# Design review: a minibinder against chicken glutathione S-transferase 3

## The starting design and how it sat

The starting design was an 87-residue, four-helix minibinder against the C-terminal domain of glutathione S-transferase 3 from Gallus gallus. All structures and binding outcomes here were computed, and only experiments could confirm them.

Target sequence: DLKERALIDMYVGGTDDLMGFLLSFPFLSAEDKVKQCAFVVEKATSRYFPAYEKVLKDHGQDFLVGNRLSWADIHLLEAILMVEEKKSDALSGFPLLQAFKKRISSIPTIKKFLAPGSKRKPI

Starting design: DAEELYYKIFLKSLERAEPTFSKEQAPLIKLFYLYRYMPEGRIKEYVEKYKDDREAIVKKLKELIKNHNVSETERELFESFIKLLEQ

Folding the sequences together gives this model.
């Protein structure tokens, strides 16, 4: 569906923008790490998380697009995890995203990748 | 498998984000995240692509470790990455 594909691309673009704020993080000075953490958490909680929370609220479905798992859900999950690595309570104001995180994280292939000892390590 | 899935996600995200990297940092950022997620055999062709940048990358990583700007997890990742780049 071309309409669903367009929505997927839009949501992935938003989550890639959010993730992009953190790609340089390991290479920053200690002072700049403090500043970037504050910046990313503020952007996530003031702009990105409210927008995705509203998407889930508006359609009432378990996934961002088409009432089924798509690329957009996986990108949002990773963006959420990266932000939580900087501030563990970042989702406290977003109950639908909290449920979304649990739901997507529980999918067997994703759960396996996120299990302890996997290649994906928090930083 | 799940590792391949996440590799593809991050490859796309890096490609989309690349214009936002400084020219000096772009090889470092790209190789670090590719090293983190892809099988070691695949990373070698990317290391060769950036061979002229390798010395600067290693120098920067060693500076970060020396100045204690990094967590223990980051140090371990950086040390492993330096070994790859210096072979």
């Amino acid at each position: 569906d071309l309409k669903e594909r367009a929505l997927i691309d839009m949501y992935v673009g938003g989550t890639d923008d959010l993730m992009g704020f953190l790609l340089s993080f390991p290479f920053l000075s200690a002072e700049d790490k403090v500043k970037q953490c504050a910046f990313v958490v503020e952007k996530a909680t003031s702009r990105y998380f409210p927008a995705y929370e509203k998407v889930l609220k508006d359609h009432g479905q378990d996934f961002l697009v088409g009432n089924r798992l798509s690329w957009a859900d996986i990108h949002l999950l990773e963006a959420i995890l990266m932000v939580e690595e900087k501030k563990s309570d970042a989702l406290s104001g977003f109950p639908l995203l909290q449920a979304f995180k649990k739901r997507i994280s529980s999918i067997p292939t994703i759960k396996k990748f996120l299990a302890p000892g996997s290649k994906r390590k928090p930083i | 498998d799940a590792e391949e899935l996440y590799y593809k996600i991050f490859l796309k995200s890096l490609e989309r984000a690349e214009p936002t990297f400084s020219k000096e940092q772009a090889p470092l950022i790209k190789l670090f995240y590719l090293y983190r997620y892809m099988p070691e055999g695949r990373i070698k062709e990317y290391v060769e692509k950036y061979k002229d940048d390798r010395e600067a990358i290693v120098k920067k990583l060693k500076e970060l470790i020396k100045n204690h700007n990094v967590s223990e997890t980051e140090r371990e990742l950086f040390e492993s990455f330096i070994k790859l780049l210096e072979q």

Binder helix 1 lay across the target's W71, I74, H75, E78 and F113 and reached its D16. Helix 2 ran from the target's L23 and F27 to its C-terminal loop, around R120 to I123. Helices 3 and 4 helped enclose target F27, while binder E74 formed a salt bridge with target K33.

Each mutant was compared with the parent sequence, meaning the best design up to that point.

## Helix 2 at the target's C-terminal loop

R36K changed an arginine that rested against target I123 and hydrogen-bonded to the backbone of target K121, close to the like charge of target R120. The mutant came out behind in the prediction and was dropped. Lysine kept both the hydrogen bond and the unfavorable charge pairing but lost I123, suggesting that arginine's longer, flat-ended side chain supplied useful packing.

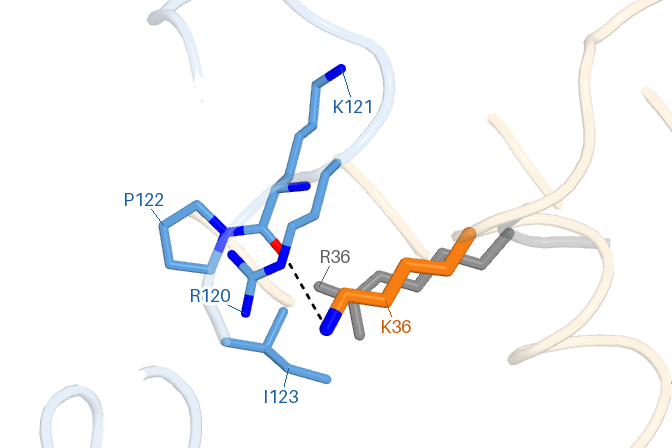
R36K beside target R120, K121, P122 and I123, with the old side chain in gray, the new one in orange and target residues in blue. Here and below, any dashes link polar atoms that lie close in one sampled model; a bond that most other predictions lack is treated as absent in the text.

## Helix 1 and the surroundings of target F27

I9A and N69E were made together. Binder I9 had touched target W71, I74 and H75, and the loop residue N69 had a backbone hydrogen bond to target K33. In the prediction the pair came out ahead, and it became the parent sequence. A9 made a backbone hydrogen bond to target H75, while E69 kept the K33 bond, touched target S29 and bonded to the backbone of target A30. Alanine may have let helix 1 settle closer, or glutamate may have secured the loop, but their effects could not be separated.

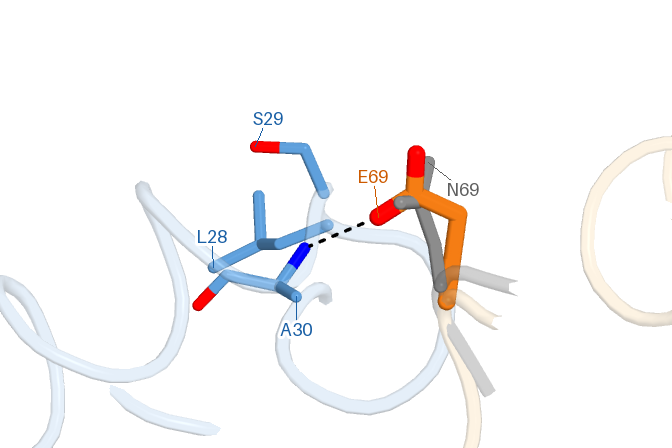
N69E near target L28, S29 and A30.

The next mutant combined F10W, at a phenylalanine lying against target E78, with L28I, at a leucine against target F27. It fell behind the parent sequence in the prediction. Tryptophan reached target M19, L23 and M82 and hydrogen-bonded to E78, and isoleucine still met F27. However, binder S13 lost a hydrogen bond to target H75, and binder R16 lost its salt bridge to target D16. The larger ring may have unsettled helix 1, although a β-branched residue in helix 2 could also have contributed.

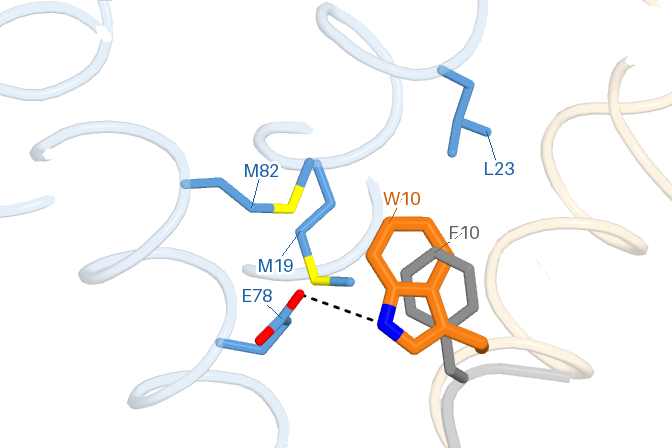
F10W among target M19, L23, E78 and M82.

K12R and S13F replaced a lysine that leaned on target W71 and a serine that hydrogen-bonded to target D16 and H75. The prediction put this mutant ahead, and both mutations were carried forward. Arginine only grazed W71, whereas phenylalanine lay against target D16, M19, G20 and L23. Glycine leaves a hollow on a helix surface that a ring can cover, so F13 was the likelier source of the gain, though it was never tested alone.

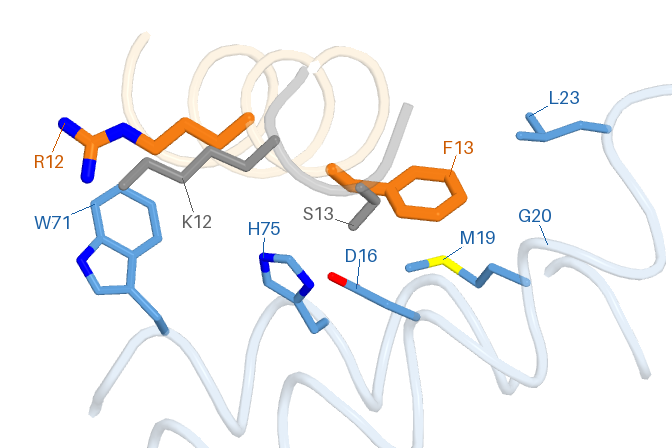
S13F and K12R with target D16, M19, G20, L23, W71 and H75.

## Around target K119 to I123

M38F altered a loop methionine whose backbone hydrogen-bonded to target K119. The result came out behind in the prediction. Phenylalanine found no lasting contact with the target, and the backbone bond disappeared, perhaps because the rigid ring changed how the binder's loop lay.

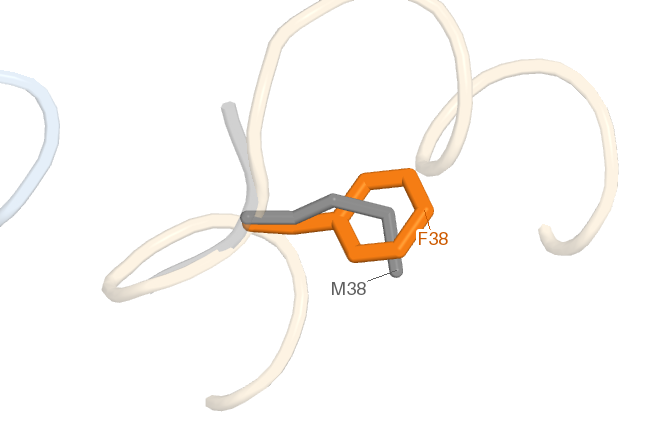
M38F, with no target residue near enough to be drawn.

D53Q changed a helix 3 residue with no stable hold on the target, and the accompanying L77I changed a helix 4 leucine that touched target K121. Together they landed far behind in the prediction. Neither new residue engaged the target, and contacts along helix 1 rearranged. Isoleucine may have fitted helix 4 poorly, or the aspartate may have supported the binder's own fold.

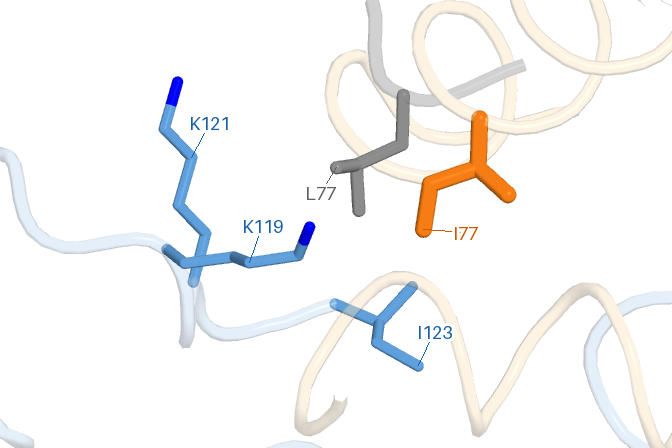
L77I near target K119, K121 and I123.

E40W and T73L replaced a glutamate salt-bridged to target K119 and a threonine that brushed target K121, P122 and I123. This mutant came out far behind in the prediction. It could not be placed reliably on the target, so there were no new contacts to interpret. Loss of the charge pair and added bulk near the target's loop were both possible causes.

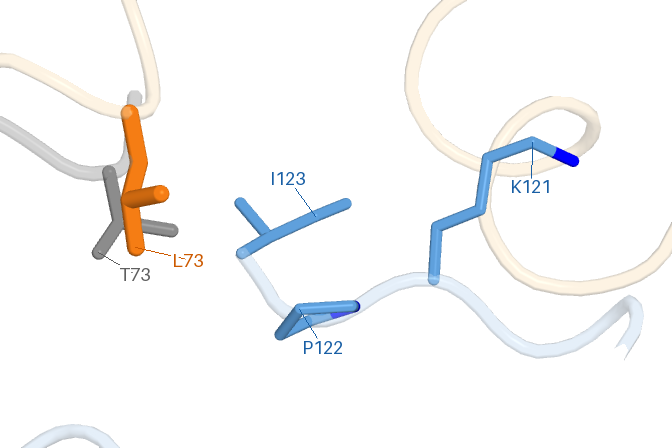
T73L beside target K121, P122 and I123.

## The patch around target E78 and F113

Y37I removed a tyrosine that hydrogen-bonded to target E78 and lay against target E78, F113 and R120. The prediction left it about level with the parent sequence, which was retained. Isoleucine kept F113 and R120 while giving up E78, implying that nonpolar contact mattered more here than the hydroxyl.

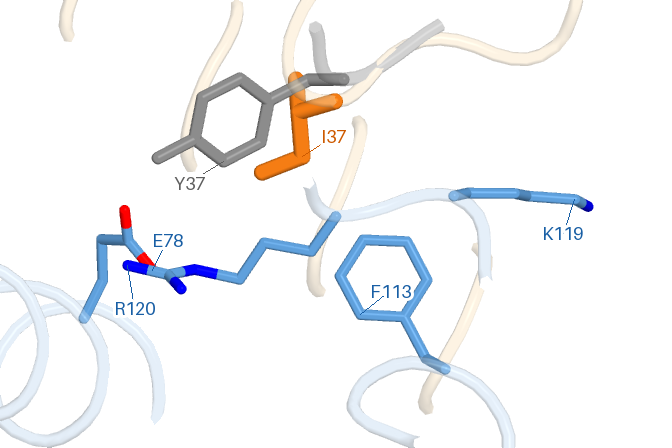
Y37I with target E78, F113, K119 and R120.

Y6K changed a tyrosine that sat among target I74, L77, I110, F113 and L114 and hydrogen-bonded to target E78. The mutant finished far behind in the prediction. Lysine made no persistent contact, and the binder shifted, with its L5 leaving target W71 and I74. A flexible, charged side chain probably could not replace a ring in this largely hydrophobic pocket, even with a glutamate nearby.

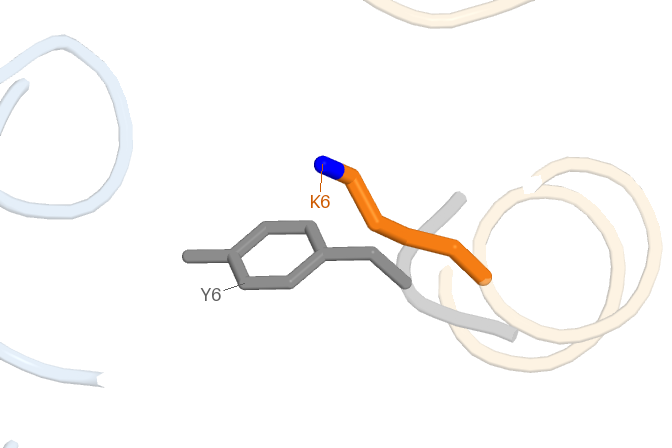
Y6K, with the old binder laid onto the new pose and no target residue near enough to be drawn.

## The target helix bearing L23 and F27

Y33H exchanged a tyrosine that touched target L23 and hydrogen-bonded to the backbones of target L22 and L23. It came out ahead in the prediction and joined the parent sequence. Histidine preserved both the packing and the bond at L23. Elsewhere, binder I29 met L23, binder E3 formed a salt bridge with target K119, and the backbone of binder Y35 bonded to target K121. The smaller ring plausibly let neighboring residues seat better.

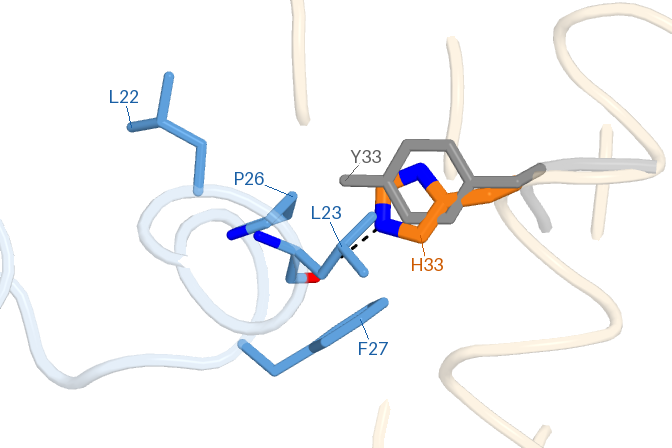
Y33H beside target L22, L23, P26 and F27.

H33V then replaced that histidine at target L23, while E74Y replaced a glutamate that paired with target K33 and touched target I123. The prediction placed the pair far behind. Valine, whose side chain cannot hydrogen-bond, scarcely reached L23. Tyrosine met target P26 and I123 and bonded to the I123 backbone, but gave up the salt bridge. Either lost polar interaction could have explained the drop.

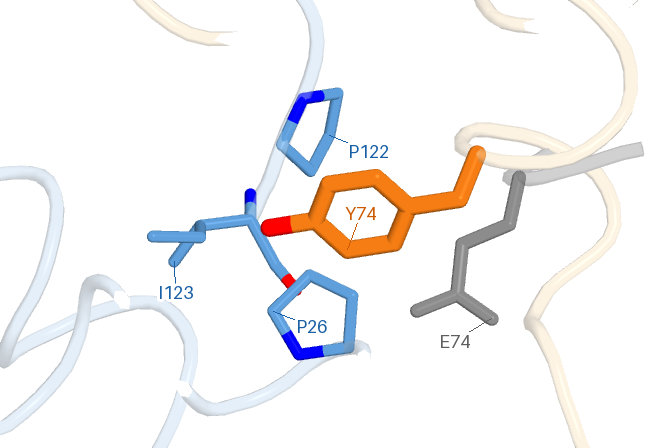
E74Y near target P26, P122 and I123, with the old binder laid onto the new pose.

L64W enlarged a helix 3 leucine that rested on target F27. In the prediction, this mutant trailed far behind the parent sequence. Tryptophan kept F27, added target L28 and bonded to the backbone of target P26, yet helix 1 lost contacts with target W71, I110 and L114. The extra bulk may have levered the binder away from the other side of the site.

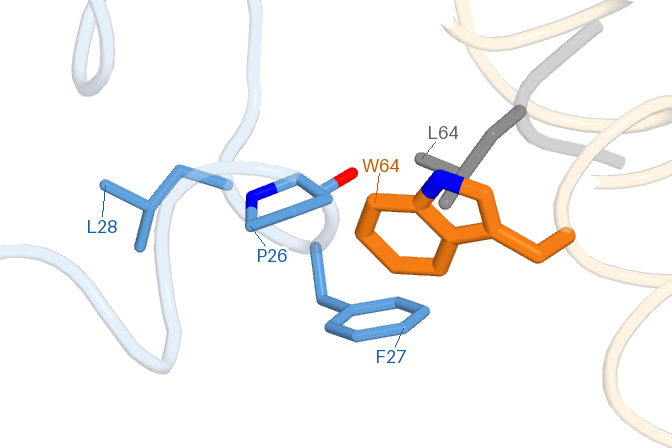
L64W against target P26, F27 and L28.

## The rims at target K121 and W71

Y35E changed a tyrosine that lay along target K121 and bonded to it through the binder's backbone. It came out far behind in the prediction. Glutamate instead formed a salt bridge and a backbone hydrogen bond with target K119, while binder E3 lost its own bridge to that lysine. The new charge pair seemed merely to displace an existing one, at the cost of the packing against K121.

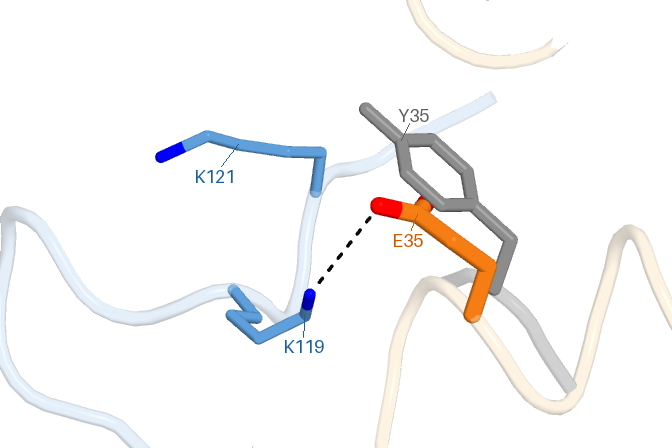
Y35E with target K119 and K121.

R12V shortened an arginine that only skimmed target W71. The mutant was neither clearly ahead nor behind in the prediction, so arginine stayed. Valine had no consistent contact with the target, suggesting that this position contributed little and that the earlier paired gain came mainly from S13F.

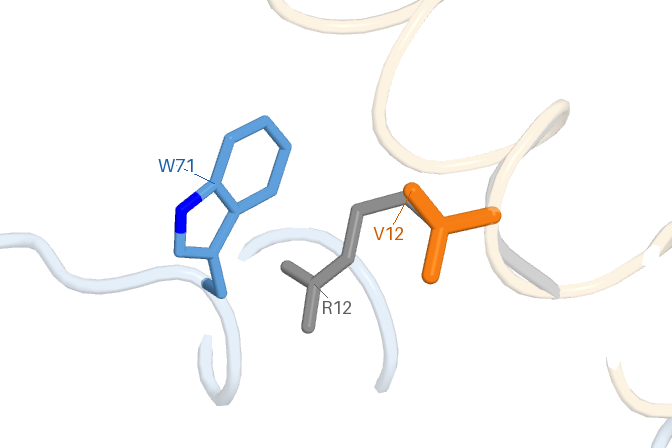
R12V near target W71.

## The whole interface

The best design carried I9A, K12R, S13F, Y33H and N69E. It came out far ahead of the starting design in the prediction, with a confidently modelled interface.

Final design: DAEELYYKAFLRFLERAEPTFSKEQAPLIKLFHLYRYMPEGRIKEYVEKYKDDREAIVKKLKELIKNHEVSETERELFESFIKLLEQ

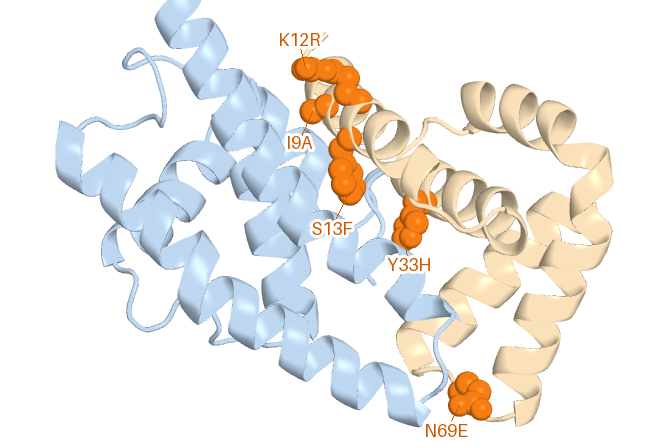
The final complex, with the target in pale blue, the binder in pale orange and side chains that differ from the start as orange spheres.

The predictions favored aromatic anchors on binder helix 1: Y6 in the pocket by target I74 and F113, and probably F13 over target M19, G20 and L23. At binder position 33 they favored a compact ring able to hydrogen-bond to the target's L23 backbone. Target F27 was enclosed by nonpolar binder residues, including F32, L64 and F78, and the target's C-terminal loop was best served by binder Y35 and R36. A small residue at binder position 9, leucine at 77 and glutamates at 40, 69 and 74 were supported only by paired mutations. Binder positions 12 and 37 tolerated the substitutions tried.

The predictions disfavored lysine at binder position 6, glutamate at 35, and larger side chains at 38, 64 and possibly 10. Several mutants gained local contacts while losing others across the site, so the designs predicted to bind best were those that kept both helix 1 and the enclosure of target F27 seated.